Editing an antibody Fv against a DUF3617 family protein

The target, a DUF3617 family protein from Oxalobacteraceae: MKHTFIALPFIAAFTALAHGASAWEWILRPADMKYVIYGGELGDPYTPTSHDVHAAFYIRGQAAKEMFKAMGPDKKSECFIEKDGRIREKEHVTCRFRPSQGYECDFGFDLTTGKSIGGSIC

The starting Fv: VH: EVQLVESGGGLVQPGGSLRLSCAASGFTFDDYYMNWVRQAPGKGLEWVANINTDGNVKYYVDSVRGRFTISRDNAKNSLYLQMNSLRAEDTAVYYCARNNVPPFLPGARPLRYWGQGTLVTVSS VL: DIQMTQSPSTLSASVGDRVTITCRASQSIYSFLAWYQQKPRKAPKLLIYKASRRPSGVPSRFSGSGSGTEFTLTISSLQPDDFATYYCQQHYSYKSTFGGGTKVEIK

The site combines target loops (E41 to Y46, S77 to K83, S100, and G119 to C122) with strand residues including K34, Y58, R96, R98, Q101 and E104. Binder residues always carry VH or VL, and numbering runs sequentially along each chain. All structures and effects described here are computed predictions, unverified by experiment. The starting Fv has no reliable modelled position on the target.

1. The binder with VL Y92R is expected to bind the target more avidly than the starting design. The Fv now settles into a defined position, where the new CDR-L3 arginine lies against target E78 and hydrogen-bonds to its backbone. A long, positive side chain plausibly suits this acidic spot better than tyrosine does. The edit is carried forward.

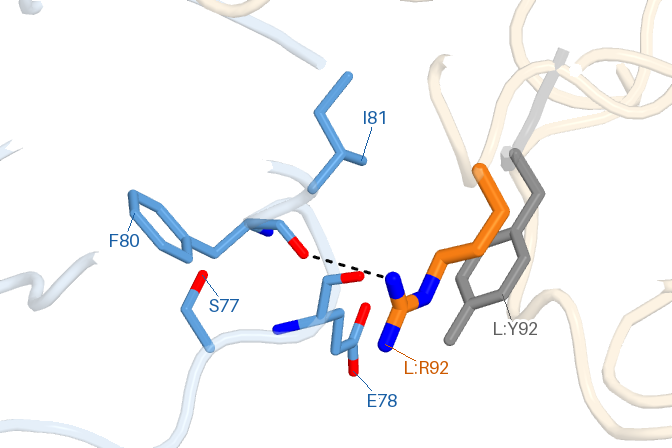
VL Y92R near target S77, E78, F80 and I81, with the old side chain in gray, the new one in orange and target residues in blue. In every panel, a dashed line is a polar contact in that particular model; the discussion ignores those that don't recur across predictions.

2. Introducing VH L105F + VL P55A is predicted to leave affinity about unchanged. In CDR-H3, the leucine only grazes the target, while phenylalanine rests against target L42, Y58, S120 and I121. VL position 55 stays at the fringe of target D44, which gains contact with VL Y49 but loses a hydrogen bond to VL S56. These changes may offset each other, and neither edit is kept.

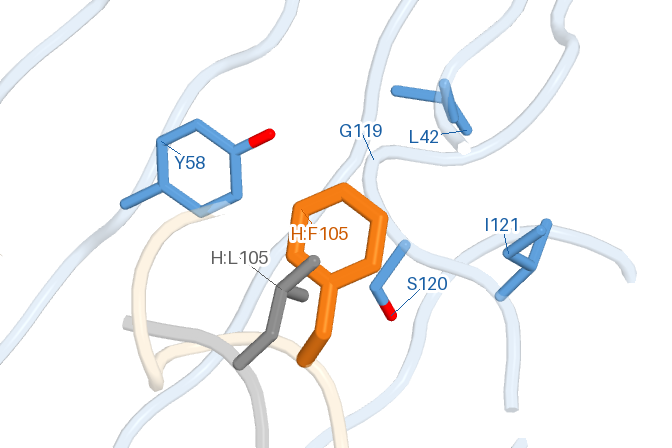
VH L105F near target L42, Y58, S120 and I121.

3. The VH P106F mutant is predicted to bind about as well as the best design so far. The proline brushes target R98, whereas the larger ring reaches target C79 and I81. VH N56 gains a bond to the backbone of target S100, but VH Y33 loses its bond to target R98, and VL R92 stops packing against target E78. This looks like an even trade, and the proline stays.

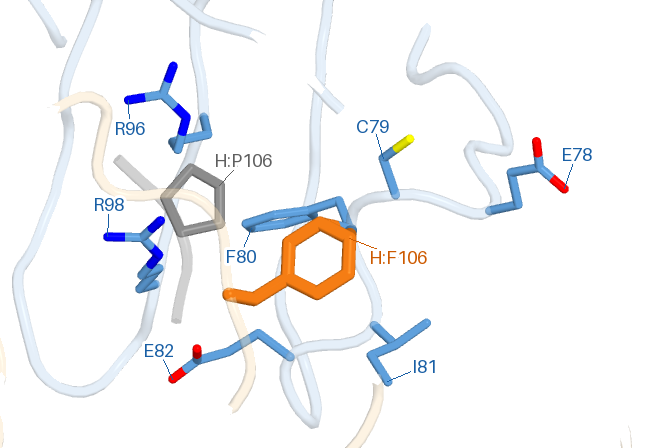
VH P106F near target C79, F80, I81 and R98.

4. The binder with VH N100S + VH P103Y + VH L105F is expected to bind about as avidly as the best design so far. The shorter serine loses the asparagine's hydrogen bond to the backbone of target G43. The tyrosine bonds to target R60 and, through its backbone, to target R98, while the phenylalanine again meets target L42 and I121. The Fv shifts and VL R92 packs less against target E78, perhaps cancelling the gains. Nothing is carried forward.

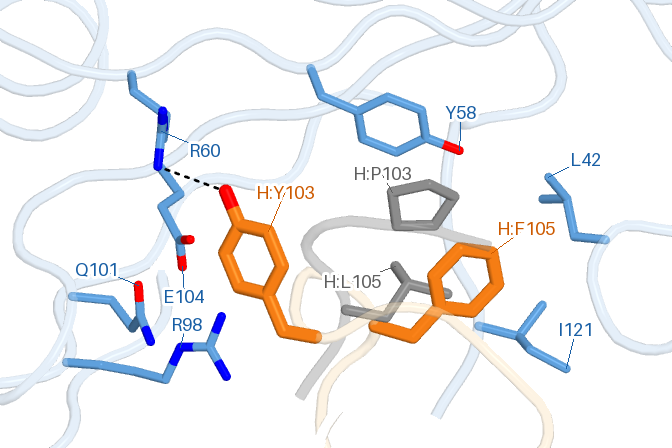
VH L105F + VH P103Y near target L42, Y58, R60, R98 and I121.

5. Introducing VH F104G + VL Y49P is predicted to decrease affinity sharply. The model can no longer place the Fv with confidence. The edits remove rings that sat against target Y58 and G43, respectively, and proline may also distort the VL framework beside CDR-L2. Their effects cannot be separated here, and both are discarded.

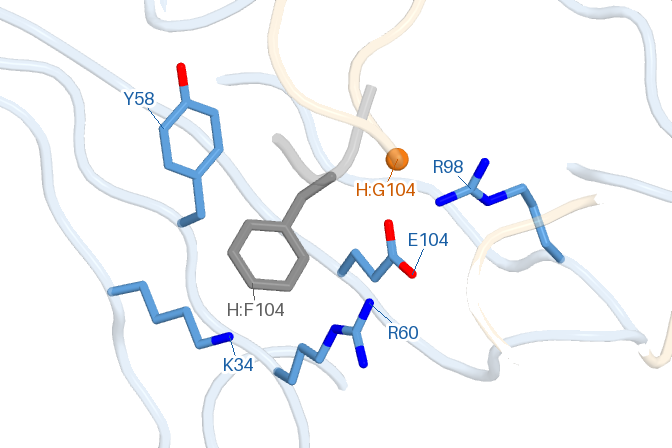
VH F104G, with the mutant laid onto the earlier design's pose, near target K34, Y58, R60, R98 and E104.

6. The VH V101G + VH L105F + VL Y30F mutant is predicted to bind about as well as the best design so far. Like the valine, the glycine only skims the target around L42. VH F105 now lies against target C79 and S120 to C122. VL position 30 stays against target E78 without its hydroxyl, which suggests that the ring supplies this contact. The set is not retained.

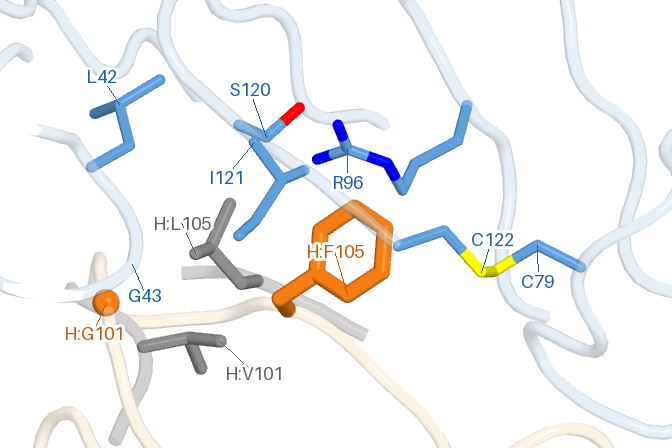
VH L105F + VH V101G near target L42, G43, C79, I121 and C122.

7. The binder with VH T53P + VH F104A is expected to bind about as avidly as the best design so far. Proline gives up the CDR-H2 threonine's hydrogen bond to target Q101. Alanine loses the contact with target Y58, but neighbouring VH P103 takes it over. The ring at VH 104 thus seems dispensable, which points toward VL Y49P, or glycine's flexibility, as the trouble in mutant 5. Neither edit is kept.

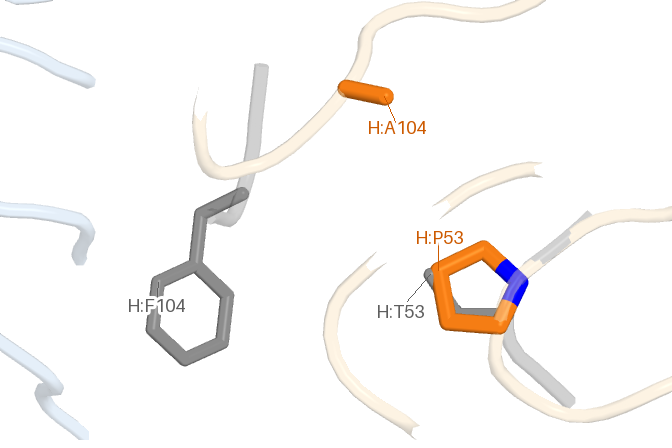
VH F104A + VH T53P, with the old binder laid onto the new pose and no target residue close enough to draw.

8. Introducing VH V57T + VH N100Y is predicted to decrease affinity. The Fv loses its well-defined placement. The valine was only marginally in contact with target S100, whereas the asparagine bonded to the backbone of target G43. Since serine was tolerated there in mutant 4, tyrosine's bulk may be the problem, although the pairing leaves this uncertain. Both edits are dropped.

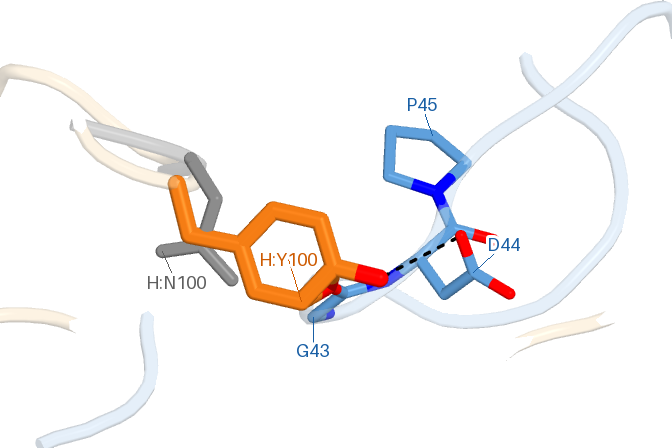
VH N100Y near target G43, D44 and P45.

9. The VH G107P + VL Y30F mutant is predicted to bind better than the best design so far. The edited residues change their contacts little: VH P107 skims target I81 and E82, and VL F30 stays against target E78. Around them, VH D31 reaches target K34, VH P106 meets target F80, and VH R109 bonds to the backbone of target C79. VH N100 and VL R92 lose their backbone bonds to the target. Proline may stiffen CDR-H3 in a useful shape, though neither edit is tested alone. Both are carried forward.

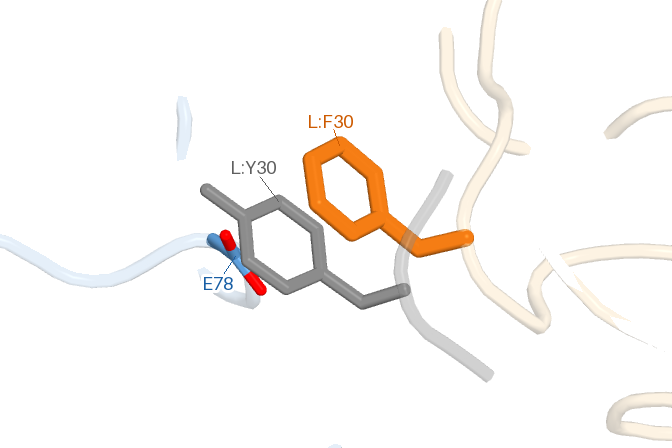
VL Y30F beside target E78.

10. The binder with VH Y33F + VH P103S + VL R92N is expected to bind far less avidly than the best design so far. No dependable placement remains. The edits remove the hydroxyl bonded to target R98, a proline nestled against target L42 and I121, and the arginine from mutant 1, by now resting on target I81. Any of these losses could contribute, and all the edits are rejected.

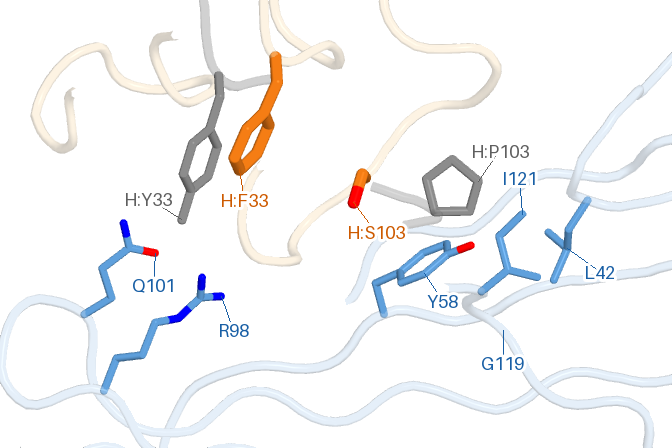
VH P103S + VH Y33F near target L42, R98, Q101 and I121.

11. Introducing VH N100S + VL A51V is predicted to decrease affinity. Neither position holds a lasting contact with the target before or after, yet VH R109 loses its bond to the backbone of target C79. An indirect change in loop shape is possible, but the contacts do not reveal the cause. Neither edit is kept.

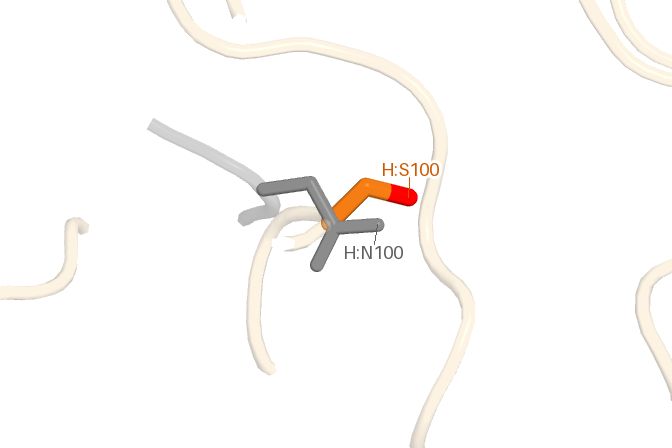
VH N100S, with no target residue close enough to draw.

12. The VH V101G + VL F32L mutant is predicted to bind far better than the best design so far. The CDR-L1 leucine keeps contact with target C122 and exchanges target C79 for E78, while the glycine edges up to target L42, G43 and P45. The Fv shifts, bringing VH Y59 onto target F80 and VH P102 onto target L42, and restoring the bond from VH N100 to target G43. VH D31, VH Y33 and VH P103 give up contacts. Smaller side chains may let the Fv seat more snugly. The glycine brought no gain in mutant 6, so the leucine or the combination may matter. Both edits are carried forward.

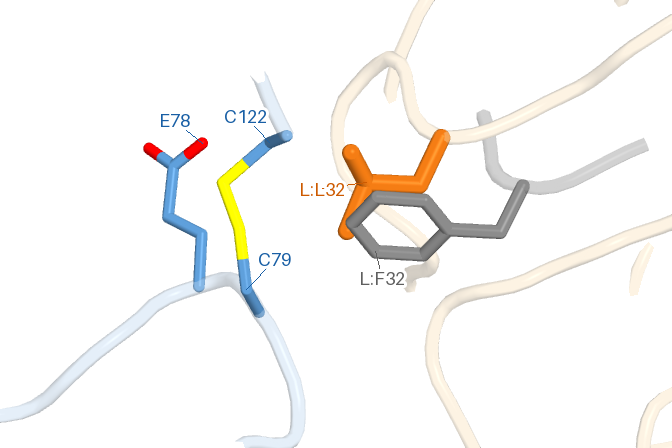
VL F32L near target E78, C79 and C122.

13. The binder with VH P103Y + VH L105F is expected to bind less avidly than the best design so far. The proline only brushed target Y58. The tyrosine makes a backbone bond to target R98, and the phenylalanine adds target I121 to the leucine's contact with target S120. However, VH P102, VL K50 and VL S56 come away from target Y58, I121 and Y46, respectively. These rings, tolerated in mutant 4, may crowd the rearranged interface. The pair is discarded.

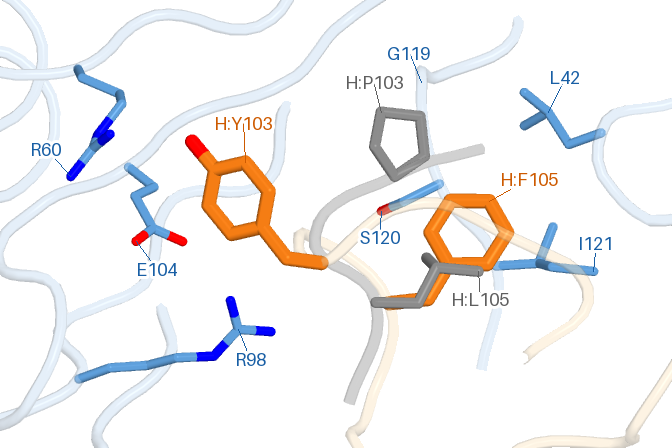
VH L105F + VH P103Y near target L42, R98, S120 and I121.

14. Introducing VH L105F + VH P106F is predicted to leave affinity about unchanged. VH F105 extends to target Y58, R96 and R98, while VH F106 trades target F80 for C79, I81 and S120 to C122. VH Y33 regains its bond to target R98, but CDR-H2 loses one to target S100, and VH P102 leaves target Y58. Broader contact at the edited positions again seems to be paid for elsewhere. The pair is not kept.

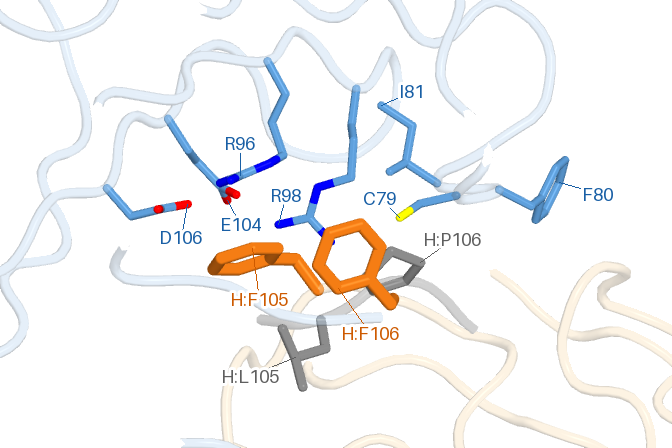
VH P106F + VH L105F near target C79, F80, I81, R96 and R98.

15. The VH Y33H + VL Y49E mutant is predicted to bind far worse than the best design so far. Histidine loses the tyrosine's light contacts around target R98. The larger visible loss is at VL 49, where tyrosine bonded to target E41 and lay against target G43, D44 and I121. Glutamate only grazes target G43, and its charge is likely repelled by this acidic loop. VH R109 and VL K50 also let go of target I121. Both tyrosines stay.

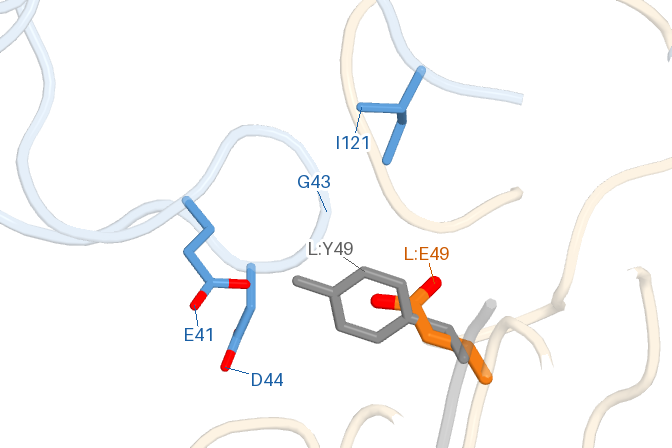
VL Y49E near target E41, G43, D44 and I121.

16. The binder with VH F104S + VH L105F + VH R112K is expected to bind more avidly than the best design so far. Serine gives up packing against target Y58 and E104 but keeps the backbone bond to target R98. VH F105 lies against target C79, I81 and R96, and lysine preserves the salt bridge to target D44. VH Y33 bonds to target R98 again, and VH P106 and VH P107 gain contacts with target C122 and I81, though a few others lapse. No earlier mutant with VH L105F improved, so a smaller neighbour may give its ring room, but no edit is isolated. All three are carried forward.

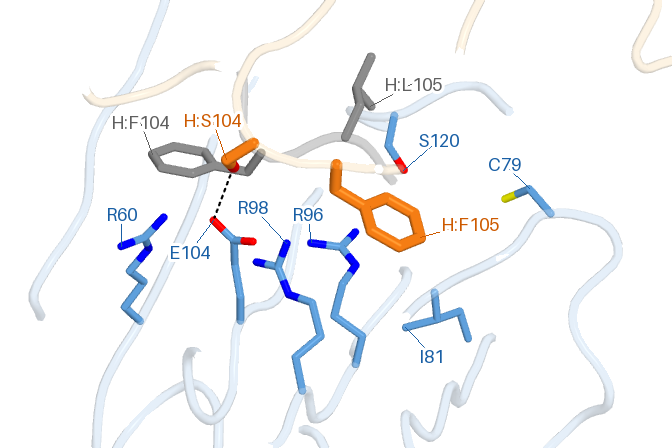
VH L105F + VH F104S near target C79, I81, R96, R98 and E104.

17. Introducing VH Y59F + VL Y94F is predicted to decrease affinity sharply. Both tyrosines rest against target F80. Without the hydroxyls, VL F94 stays there but VH F59 loses contact. VH T53, VH P107 and VL L32 also come away from target Q101, I81 and E78, respectively. The hydroxyls may help position the loops, although the contacts do not show how. Both edits are rejected.

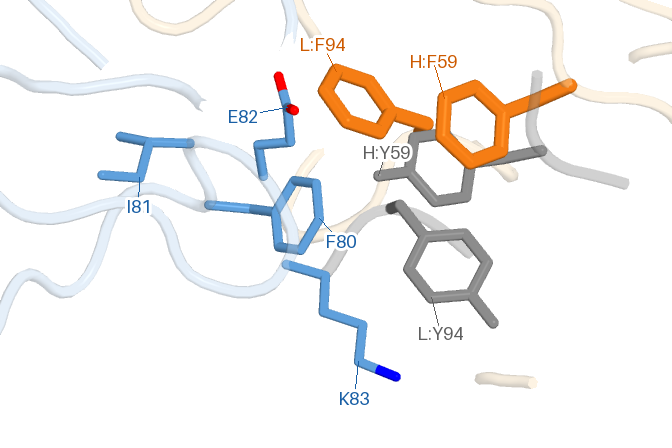
VL Y94F + VH Y59F near target F80, I81, E82 and K83.

Mutant 16 is the best design overall, with a confidently modelled interface and far better predicted binding than the start. It carries VH V101G + VH F104S + VH L105F + VH G107P + VH R112K + VL Y30F + VL F32L + VL Y92R.

Its sequence: VH: EVQLVESGGGLVQPGGSLRLSCAASGFTFDDYYMNWVRQAPGKGLEWVANINTDGNVKYYVDSVRGRFTISRDNAKNSLYLQMNSLRAEDTAVYYCARNNGPPSFPPARPLKYWGQGTLVTVSS VL: DIQMTQSPSTLSASVGDRVTITCRASQSIFSLLAWYQQKPRKAPKLLIYKASRRPSGVPSRFSGSGSGTEFTLTISSLQPDDFATYYCQQHRSYKSTFGGGTKVEIK

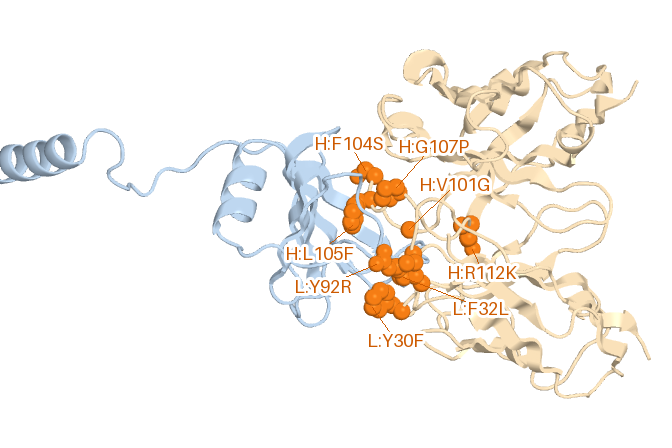
The whole final complex, with the target in pale blue, the binder in pale orange and side chains that differ from the start as orange spheres.

The predictions favor a binder that covers the target's hydrophobic loop residues and meets its acidic ones with positive or hydrogen-bonding groups. Target C79, F80, I81 and C122 take the nonpolar VH F105, VH P106, VH P107 and VL L32, with VH Y59 and VL Y94 flanking target F80. Target E78 suits VL R92, the only edit predicted to help by itself, alongside VL F30. The target loop from E41 to Y46 takes VL Y49, the polar VH N100 and VL S56, and a positive charge at VH 112, while VH P102 covers target L42 and I121. VH D31, VH Y33 and VH T53 supply polar partners for target K34, R98 and Q101.

Small residues at VH 101 and VH 104 and leucine at VL 32 are favored in the combinations tried. The predictions argue against negative charge facing target E41 and D44, bulk at VH 100, and replacing VH P103 or the tyrosines at VH 33, VH 59, VL 49 and VL 94, although each warning rests on combined edits. Adding rings to CDR-H3 is not expected to help merely because they touch more of the target.